# Tuning a minibinder against a putative restriction endonuclease domain

The target is a bacterial protein annotated as containing a putative restriction endonuclease domain.

Target sequence: MATVRVPRHTEAEYLVMAEASEERLEFVNGEVFAMAGASPIHEALVMNVGSVLSGKLRGRPCRPFGSNLRVKISETGMYCYPDVTVVCGKLELEPTRPATLLNPAVIFEVLSESTEGYDRGAKAAHYRRHPGLKAYVLVSTDAKRIEVYSRSEAGWTLTEARETGELRIEALDLALPLDEVYAGFDELTAEAAEAVAPPAP

The starting design is a 77-residue minibinder: MEEDYVIEGLKEGNKFKKVLILIRKGEELGVIKIKFKEPINLKELEKVARKYNKELKKKGIELISVIVTSFLKKRKR

Predicted starting complex, target first:
Amino acid sequence: MATVRVPRHTEAEYLVMAEASEERLEFVNGEVFAMAGASPIHEALVMNVGSVLSGKLRGRPCRPFGSNLRVKISETGMYCYPDVTVVCGKLELEPTRPATLLNPAVIFEVLSESTEGYDRGAKAAHYRRHPGLKAYVLVSTDAKRIEVYSRSEAGWTLTEARETGELRIEALDLALPLDEVYAGFDELTAEAAEAVAPPAP
Amino acid sequence: MEEDYVIEGLKEGNKFKKVLILIRKGEELGVIKIKFKEPINLKELEKVARKYNKELKKKGIELISVIVTSFLKKRKR
């Protein structure tokens, strides 16, 4: 008789499972996770970030990639799909199927209620252990707020921008204007609130 | 207990149409993908898994896990 157990997988097992799966699978500390769908607000902000980066990086040796590019954090063995990944110079790939990026320079995560604690805590700790990662950017969905954790000689520094203005990402020598990153945010937020609210008396 | 494989991603009572069967022959790993014509439940899956395990054993292939991928723990974006 089969038994139900807490799964612990090897990296090799994860890779064959991930190759066969129709869903994207992440791997953390021996556990395999499926990717859930995202809210319209989350998707809109990811697209805005990608658009700003593509424009500002055109003609430069860095380029942005979307959420379908798998990334491995070499120090911890975590496999994940960041919302946006910027790579500078030549791609370094593990020849898995799908291919896995080994050299992210900057990672962007658009937060959701269900992932914010993880993204700020355990996941961020994995990112900080990746020797080549220069910055990790958190884009809020509950407010107009962008936070950048940047690698420095003494460790990591946090900078942020709220509501208006721009936030510099020194690792990329560019600034993210909040009005571009959050384009359409107020309208989408109002629409989401109307959709879940009961009708007025 | 004759069976030594694991069924992963279960939610009792729920139905599903797709599973992965993780297998090993010697040092080689493989996956069998199954898409059922109609949604099935856990009891039906256990019968399928037992049949696969029995047949795979005849061929010297170890069945490691049966995975219902839609029921794996999820991380939202």

The site includes a target helix bearing Ala12, Glu13, Val16, Met17 and Ala20, a strand bearing Phe33 and Ala34, and neighboring loops. The binder's strands face the helix, while its C-terminal tail runs past the strand toward His42, Asp83 and Tyr118. All structures and outcomes here are computed, not measured in an assay.

## 1. Variant E3V/I64V/K76L

E3V/I64V/K76L is predicted to weaken binding. Binder Val3 gains contact with target Ala2, Val64 grazes target Glu13 as isoleucine does, and Leu76 keeps the lysine's contacts with target Ala36 and Ser114. These contacts do not explain the loss, and the starting design stays.

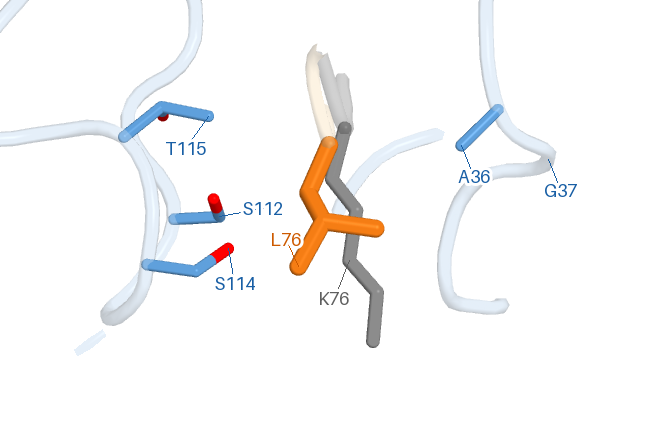
K76L near target Ala36, Ser114 and Thr115, with the old side chain gray, the new one orange and target residues blue. The close-ups each come from a single predicted structure, whose polar contacts are dashed; the text counts only contacts that most of the models share.

## 2. Variant L22I

L22I is expected to weaken the complex. Binder Leu22 rests against target Glu13 and Met17, whereas isoleucine only brushes Met17. Binder Lys18, Leu20 and Lys33 also lose packing. Branching closer to the backbone probably fits this helix face less well, so leucine stays.

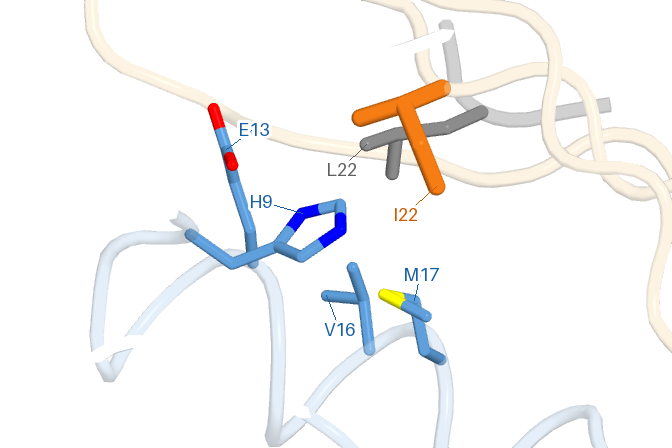
L22I near target Glu13, Val16 and Met17.

## 3. Variant I7L/E8G/S65G

I7L/E8G/S65G is predicted to bind far more loosely than the best design so far, and no reliable complex emerges. Binder Glu8 loses the side chain that lies against target Pro7 and hydrogen-bonds to His9, while Ile7 and Ser65 have little or no contact to lose. Two flexible glycines could also destabilize the binder's strands.

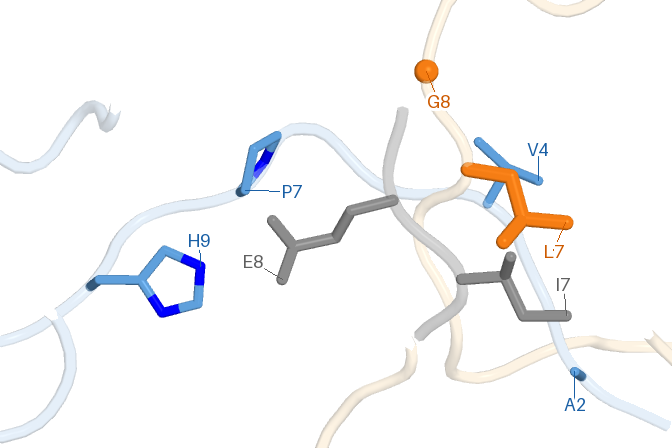
E8G and I7L near target Pro7 and His9, with the variant overlaid on the earlier pose.

## 4. Variant Y5Q/R24Y/R75D

With Y5Q/R24Y/R75D, predicted affinity falls sharply and the binder's placement becomes uncertain. Beforehand, binder Tyr5 has no lasting contact, Arg24 skims target Glu13, and Arg75 lies against target Phe33 and Tyr118. Removing two positive charges and adding a negative one may suit this acidic surface poorly, though no mutation is isolated.

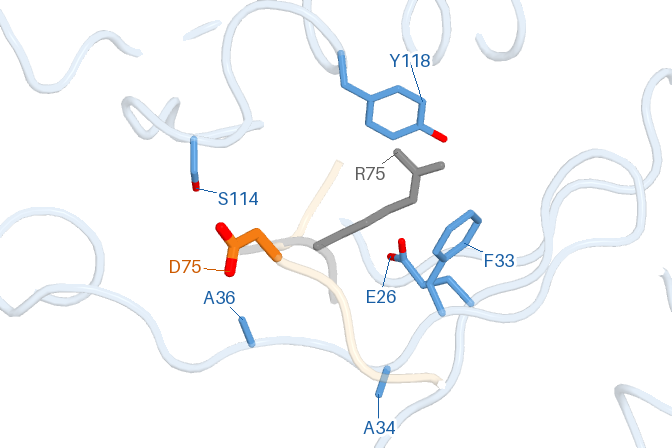
R75D near target Glu26, Phe33 and Tyr118.

## 5. Variant Y5F/L20Q/V31A

After Y5F/L20Q/V31A, the binder shows a large predicted loss in affinity, with no dependable binding mode. In the starting design, binder Leu20 covers target Ala20 and Ser21, and Val31 covers Val16 and Ala20. Making one polar and the other smaller plausibly breaks up this hydrophobic patch, from which position 5 stands apart.

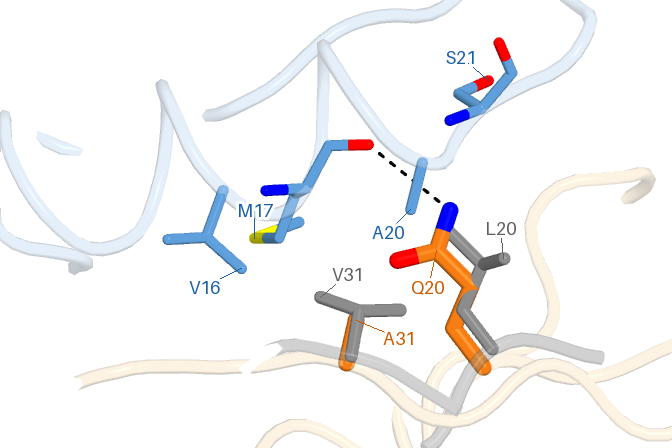
L20Q and V31A near target Val16, Ala20 and Ser21.

## 6. Variant V6E/L29P/E46K

V6E/L29P/E46K is predicted to enhance affinity and becomes the best design so far. Binder Pro29 meets target Ala12, Glu13 and Val16, just as leucine does. Glu6, like valine, only grazes target Arg5, and position 46 remains off the interface. Proline's rigidity or a charge attraction to Arg5 might help, but the contacts do not settle it.

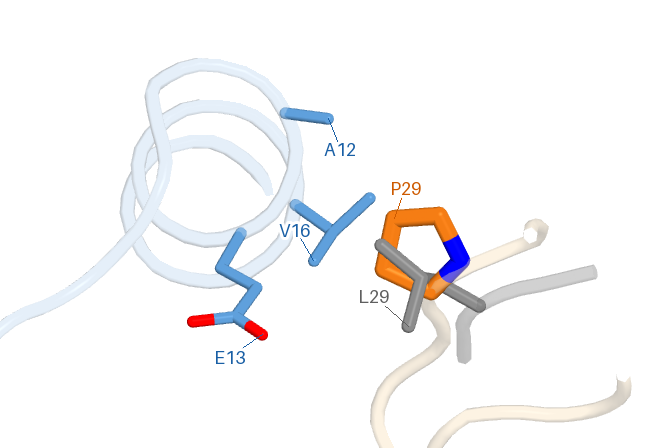
L29P against target Ala12, Glu13 and Val16.

## 7. Variant K18I/S70E/R75K

K18I/S70E/R75K leaves predicted binding about the same and is not kept. Binder Ile18 still touches target Glu22 but cannot form the lysine's salt bridge, and position 70 remains marginal to target Glu23. Lys75 gives up the arginine's packing and hydrogen bonds around target Phe33, Ala34, Ala36 and Tyr118. New contacts from binder Leu20 and Lys33 may compensate.

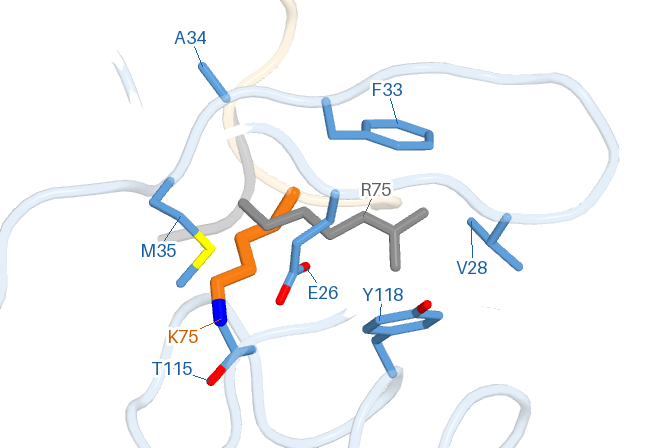
R75K near target Phe33, Ala34 and Tyr118.

## 8. Variant F16V

F16V is expected to strengthen the complex and is carried forward. Neither residue at this binder loop position holds a contact with the target, so the effect is presumably indirect. Elsewhere, binder Thr69 gains packing against target Leu25, while the tail loses contacts with target Ser112 and Ser114.

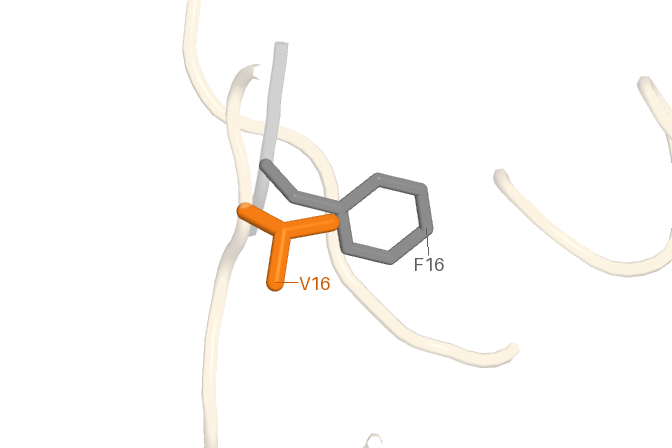
F16V, with no target residue close enough to draw.

## 9. Variant I64H

I64H has a lower predicted affinity than the best design so far. Binder Ile64 only brushes target Glu13, and histidine adds just a glancing contact with His9. The cost may lie within the binder, since isoleucine favors a strand more than histidine does.

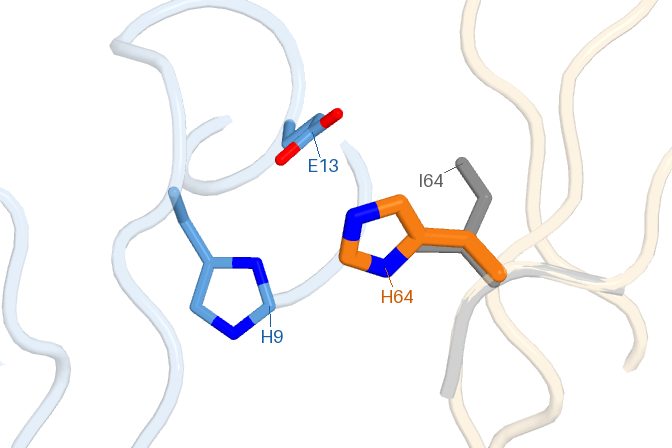
I64H near target His9 and Glu13.

## 10. Variant K73P

With K73P in the binder, predicted affinity holds. Binder Lys73 has by now no persistent contact. Proline restores the starting design's packing against target Phe33 and backbone hydrogen bond with Ala34, but this brings no clear gain and is not adopted here.

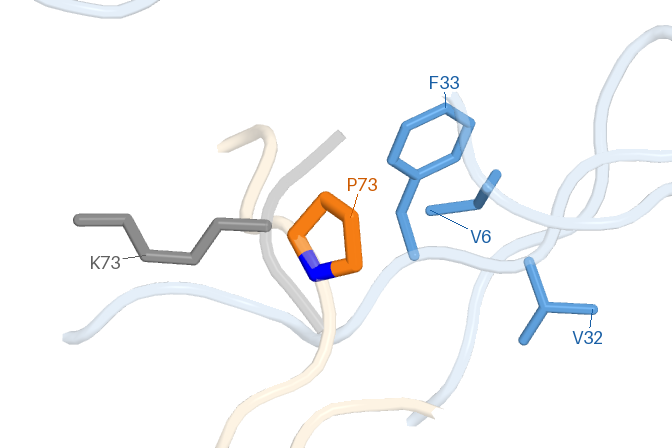
K73P beside target Val32 and Phe33.

## 11. Variant E6K

After E6K, predicted affinity is on a par with the best design so far. Binder Glu6 has no stable contact in that design, and lysine only skims target Arg5 and Pro7. Tolerance of a charge reversal suggests that attraction to Arg5 matters little. Glu6 stays.

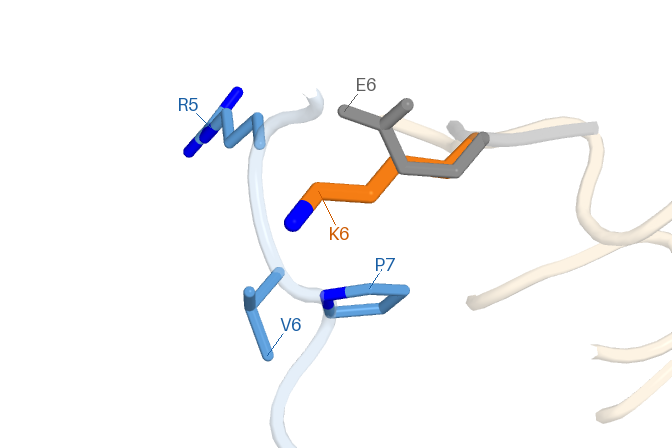
E6K near target Arg5 and Pro7.

## 12. Variant I64Y

I64Y is predicted to reduce affinity greatly. Binder Tyr64 presses against target Glu13 more fully than isoleucine does, and binder Lys33 gains a salt bridge to target Glu22. However, binder Leu22, Lys33 and Thr69 lose packing against target Glu13, Ala20 and Leu25, respectively. The bulky ring appears to gain its contact by disturbing the wider fit.

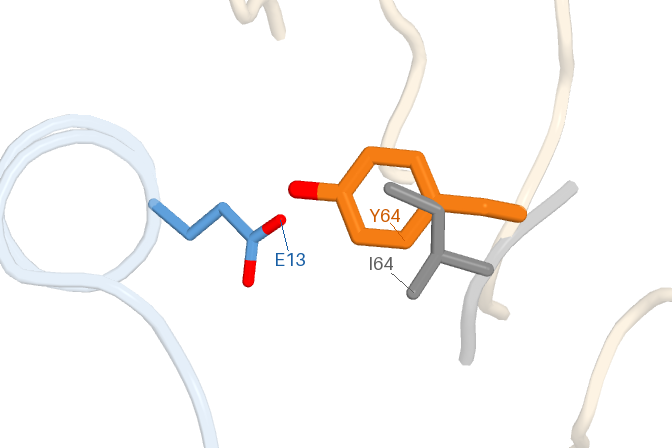
I64Y beside target Glu13.

## 13. Variant E6D/L20I/P29Y

E6D/L20I/P29Y weakens predicted binding considerably. Binder Asp6 just reaches target Pro7, Ile20 keeps target Ala20 but loses Ser21, and Tyr29 meets the same helix residues as proline. Binder Arg24 also loses a salt bridge with target Glu13. Altered shape at position 20 or bulk at 29 could be responsible.

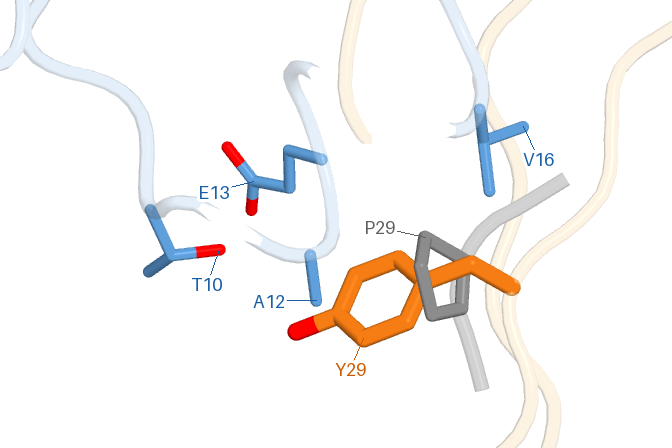
P29Y against target Ala12, Glu13 and Val16.

## 14. Variant L20K/P29L/K74Y

L20K/P29L/K74Y is expected to weaken the complex severely, and no credible pose emerges. Binder Lys74 has no firm contact to lose, and Leu29 is accommodated in the starting design. Suspicion therefore falls on placing a charge at binder position 20, against target Ala20, although it is not tested alone.

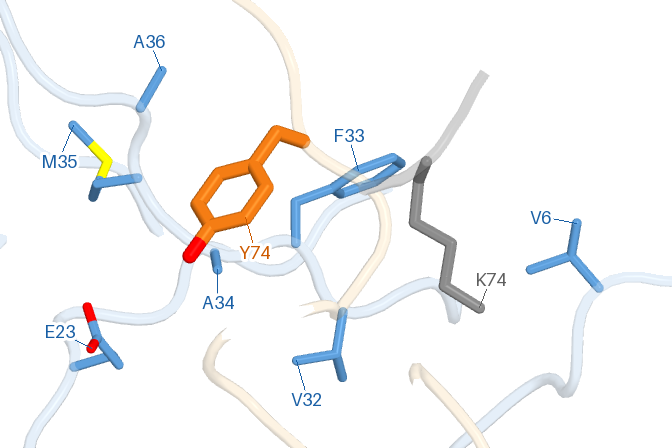
K74Y near target Glu23, Phe33 and Ala34, with the variant overlaid on the earlier pose.

## 15. Variant R75Q

R75Q is indistinguishable in predicted affinity from the best design so far, and is not kept. Binder Arg75 lies against target Phe33, whereas glutamine leans on Tyr118. Trading one aromatic neighbor for another seems acceptable, and a positive charge appears unnecessary here.

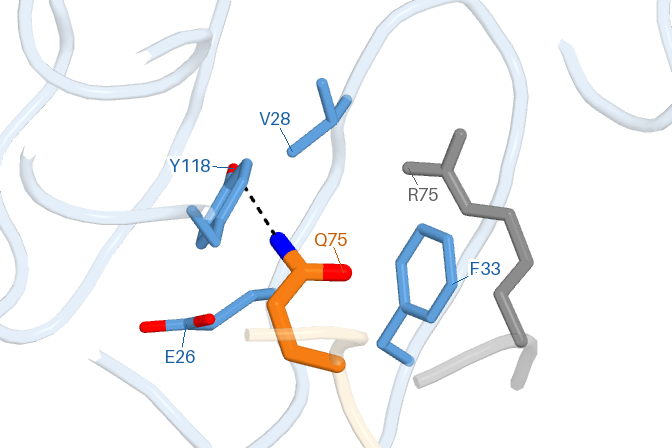
R75Q near target Phe33 and Tyr118, with the old binder overlaid on the new pose.

## 16. Variant S65A/V66A/K73P

With S65A/V66A/K73P, predicted affinity rises, and all three mutations are carried forward. Binder position 65 loses a faint contact with target His9, position 66 stays off the interface, and Pro73 again engages target Phe33 and Ala34. Binder Thr69 gains packing and a hydrogen bond with target Ser21. Since K73P alone is neutral, the alanines probably contribute indirectly, perhaps together with proline.

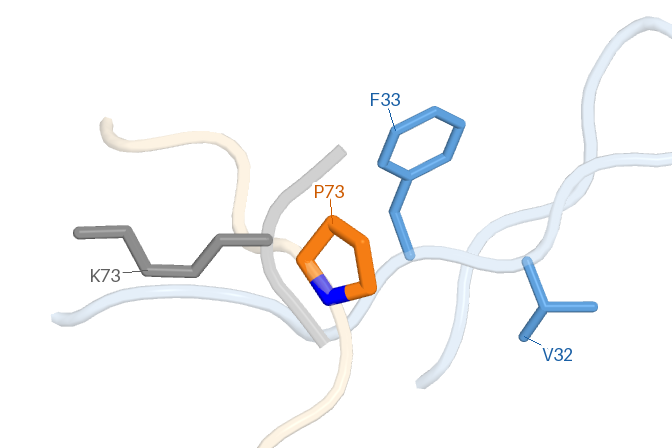
K73P beside target Val32 and Phe33.

## 17. Variant Y5F/E27D/G60N

After Y5F/E27D/G60N, predicted affinity is essentially unchanged, and the variant is set aside. All three binder positions lie in loops without lasting target contact, before or after. Binder Glu8 loses packing against target His9 at no evident cost.

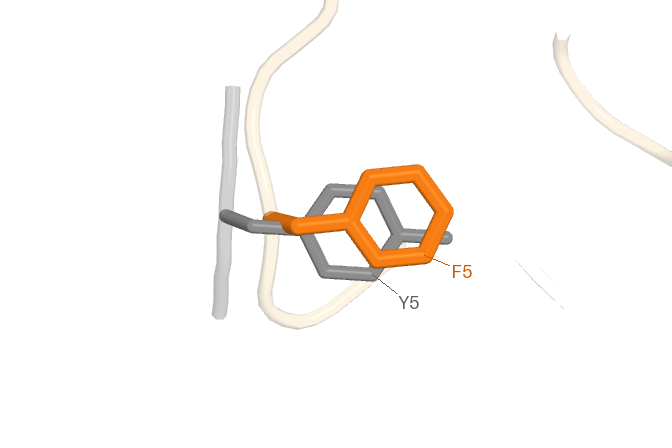
Y5F, with no target residue close enough to draw.

## The resulting design

The best design overall is variant 16, which carries V6E/F16V/L29P/E46K/S65A/V66A/K73P. It is predicted to bind far better than the starting design, with a confidently modelled interface.

Final sequence: MEEDYEIEGLKEGNKVKKVLILIRKGEEPGVIKIKFKEPINLKELKKVARKYNKELKKKGIELIAAIVTSFLPKRKR

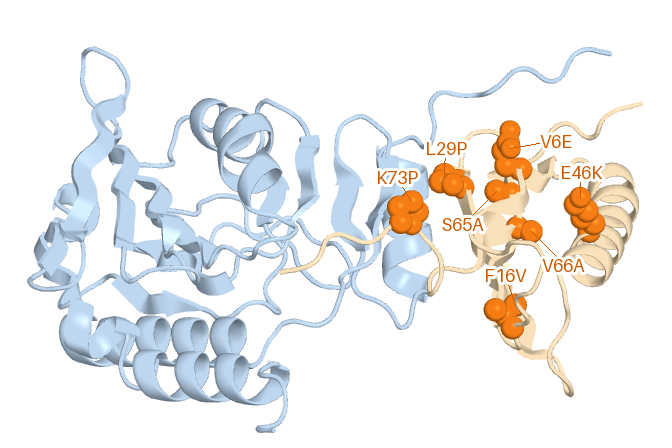
The final complex, with the target pale blue, the binder pale orange and side chains that differ from the start as orange spheres.

## What this target wants from a binder

The predictions favor closely fitted nonpolar side chains against the target helix from Ala12 to Ala20, supplied by binder Leu20, Leu22, Pro29, Val31 and Ile67. The evidence is clearest for Leu22, where even isoleucine fares worse. Every variant replacing Leu20 fares much worse, though always alongside other mutations.

Polar contacts border this patch in the final model: binder Glu8 with target His9, Lys18 with Glu22, Arg24 with Glu13, and Thr69 with Ser21. In the tail, binder Pro73 and Arg75 lie against target Phe33 and form backbone hydrogen bonds with Ala34, while binder Arg77 pairs with target Asp83. Position 75 tolerates glutamine, and position 6 either charge.

The predictions argue against histidine or tyrosine in place of binder Ile64 and, less conclusively, against glycines in the strands, alanine at 31, tyrosine at 29 and aspartate at 75. They also favor some smaller residues away from the interface, notably binder Val16 and possibly Ala65 and Ala66, which may help by changing how the binder presents its contacts.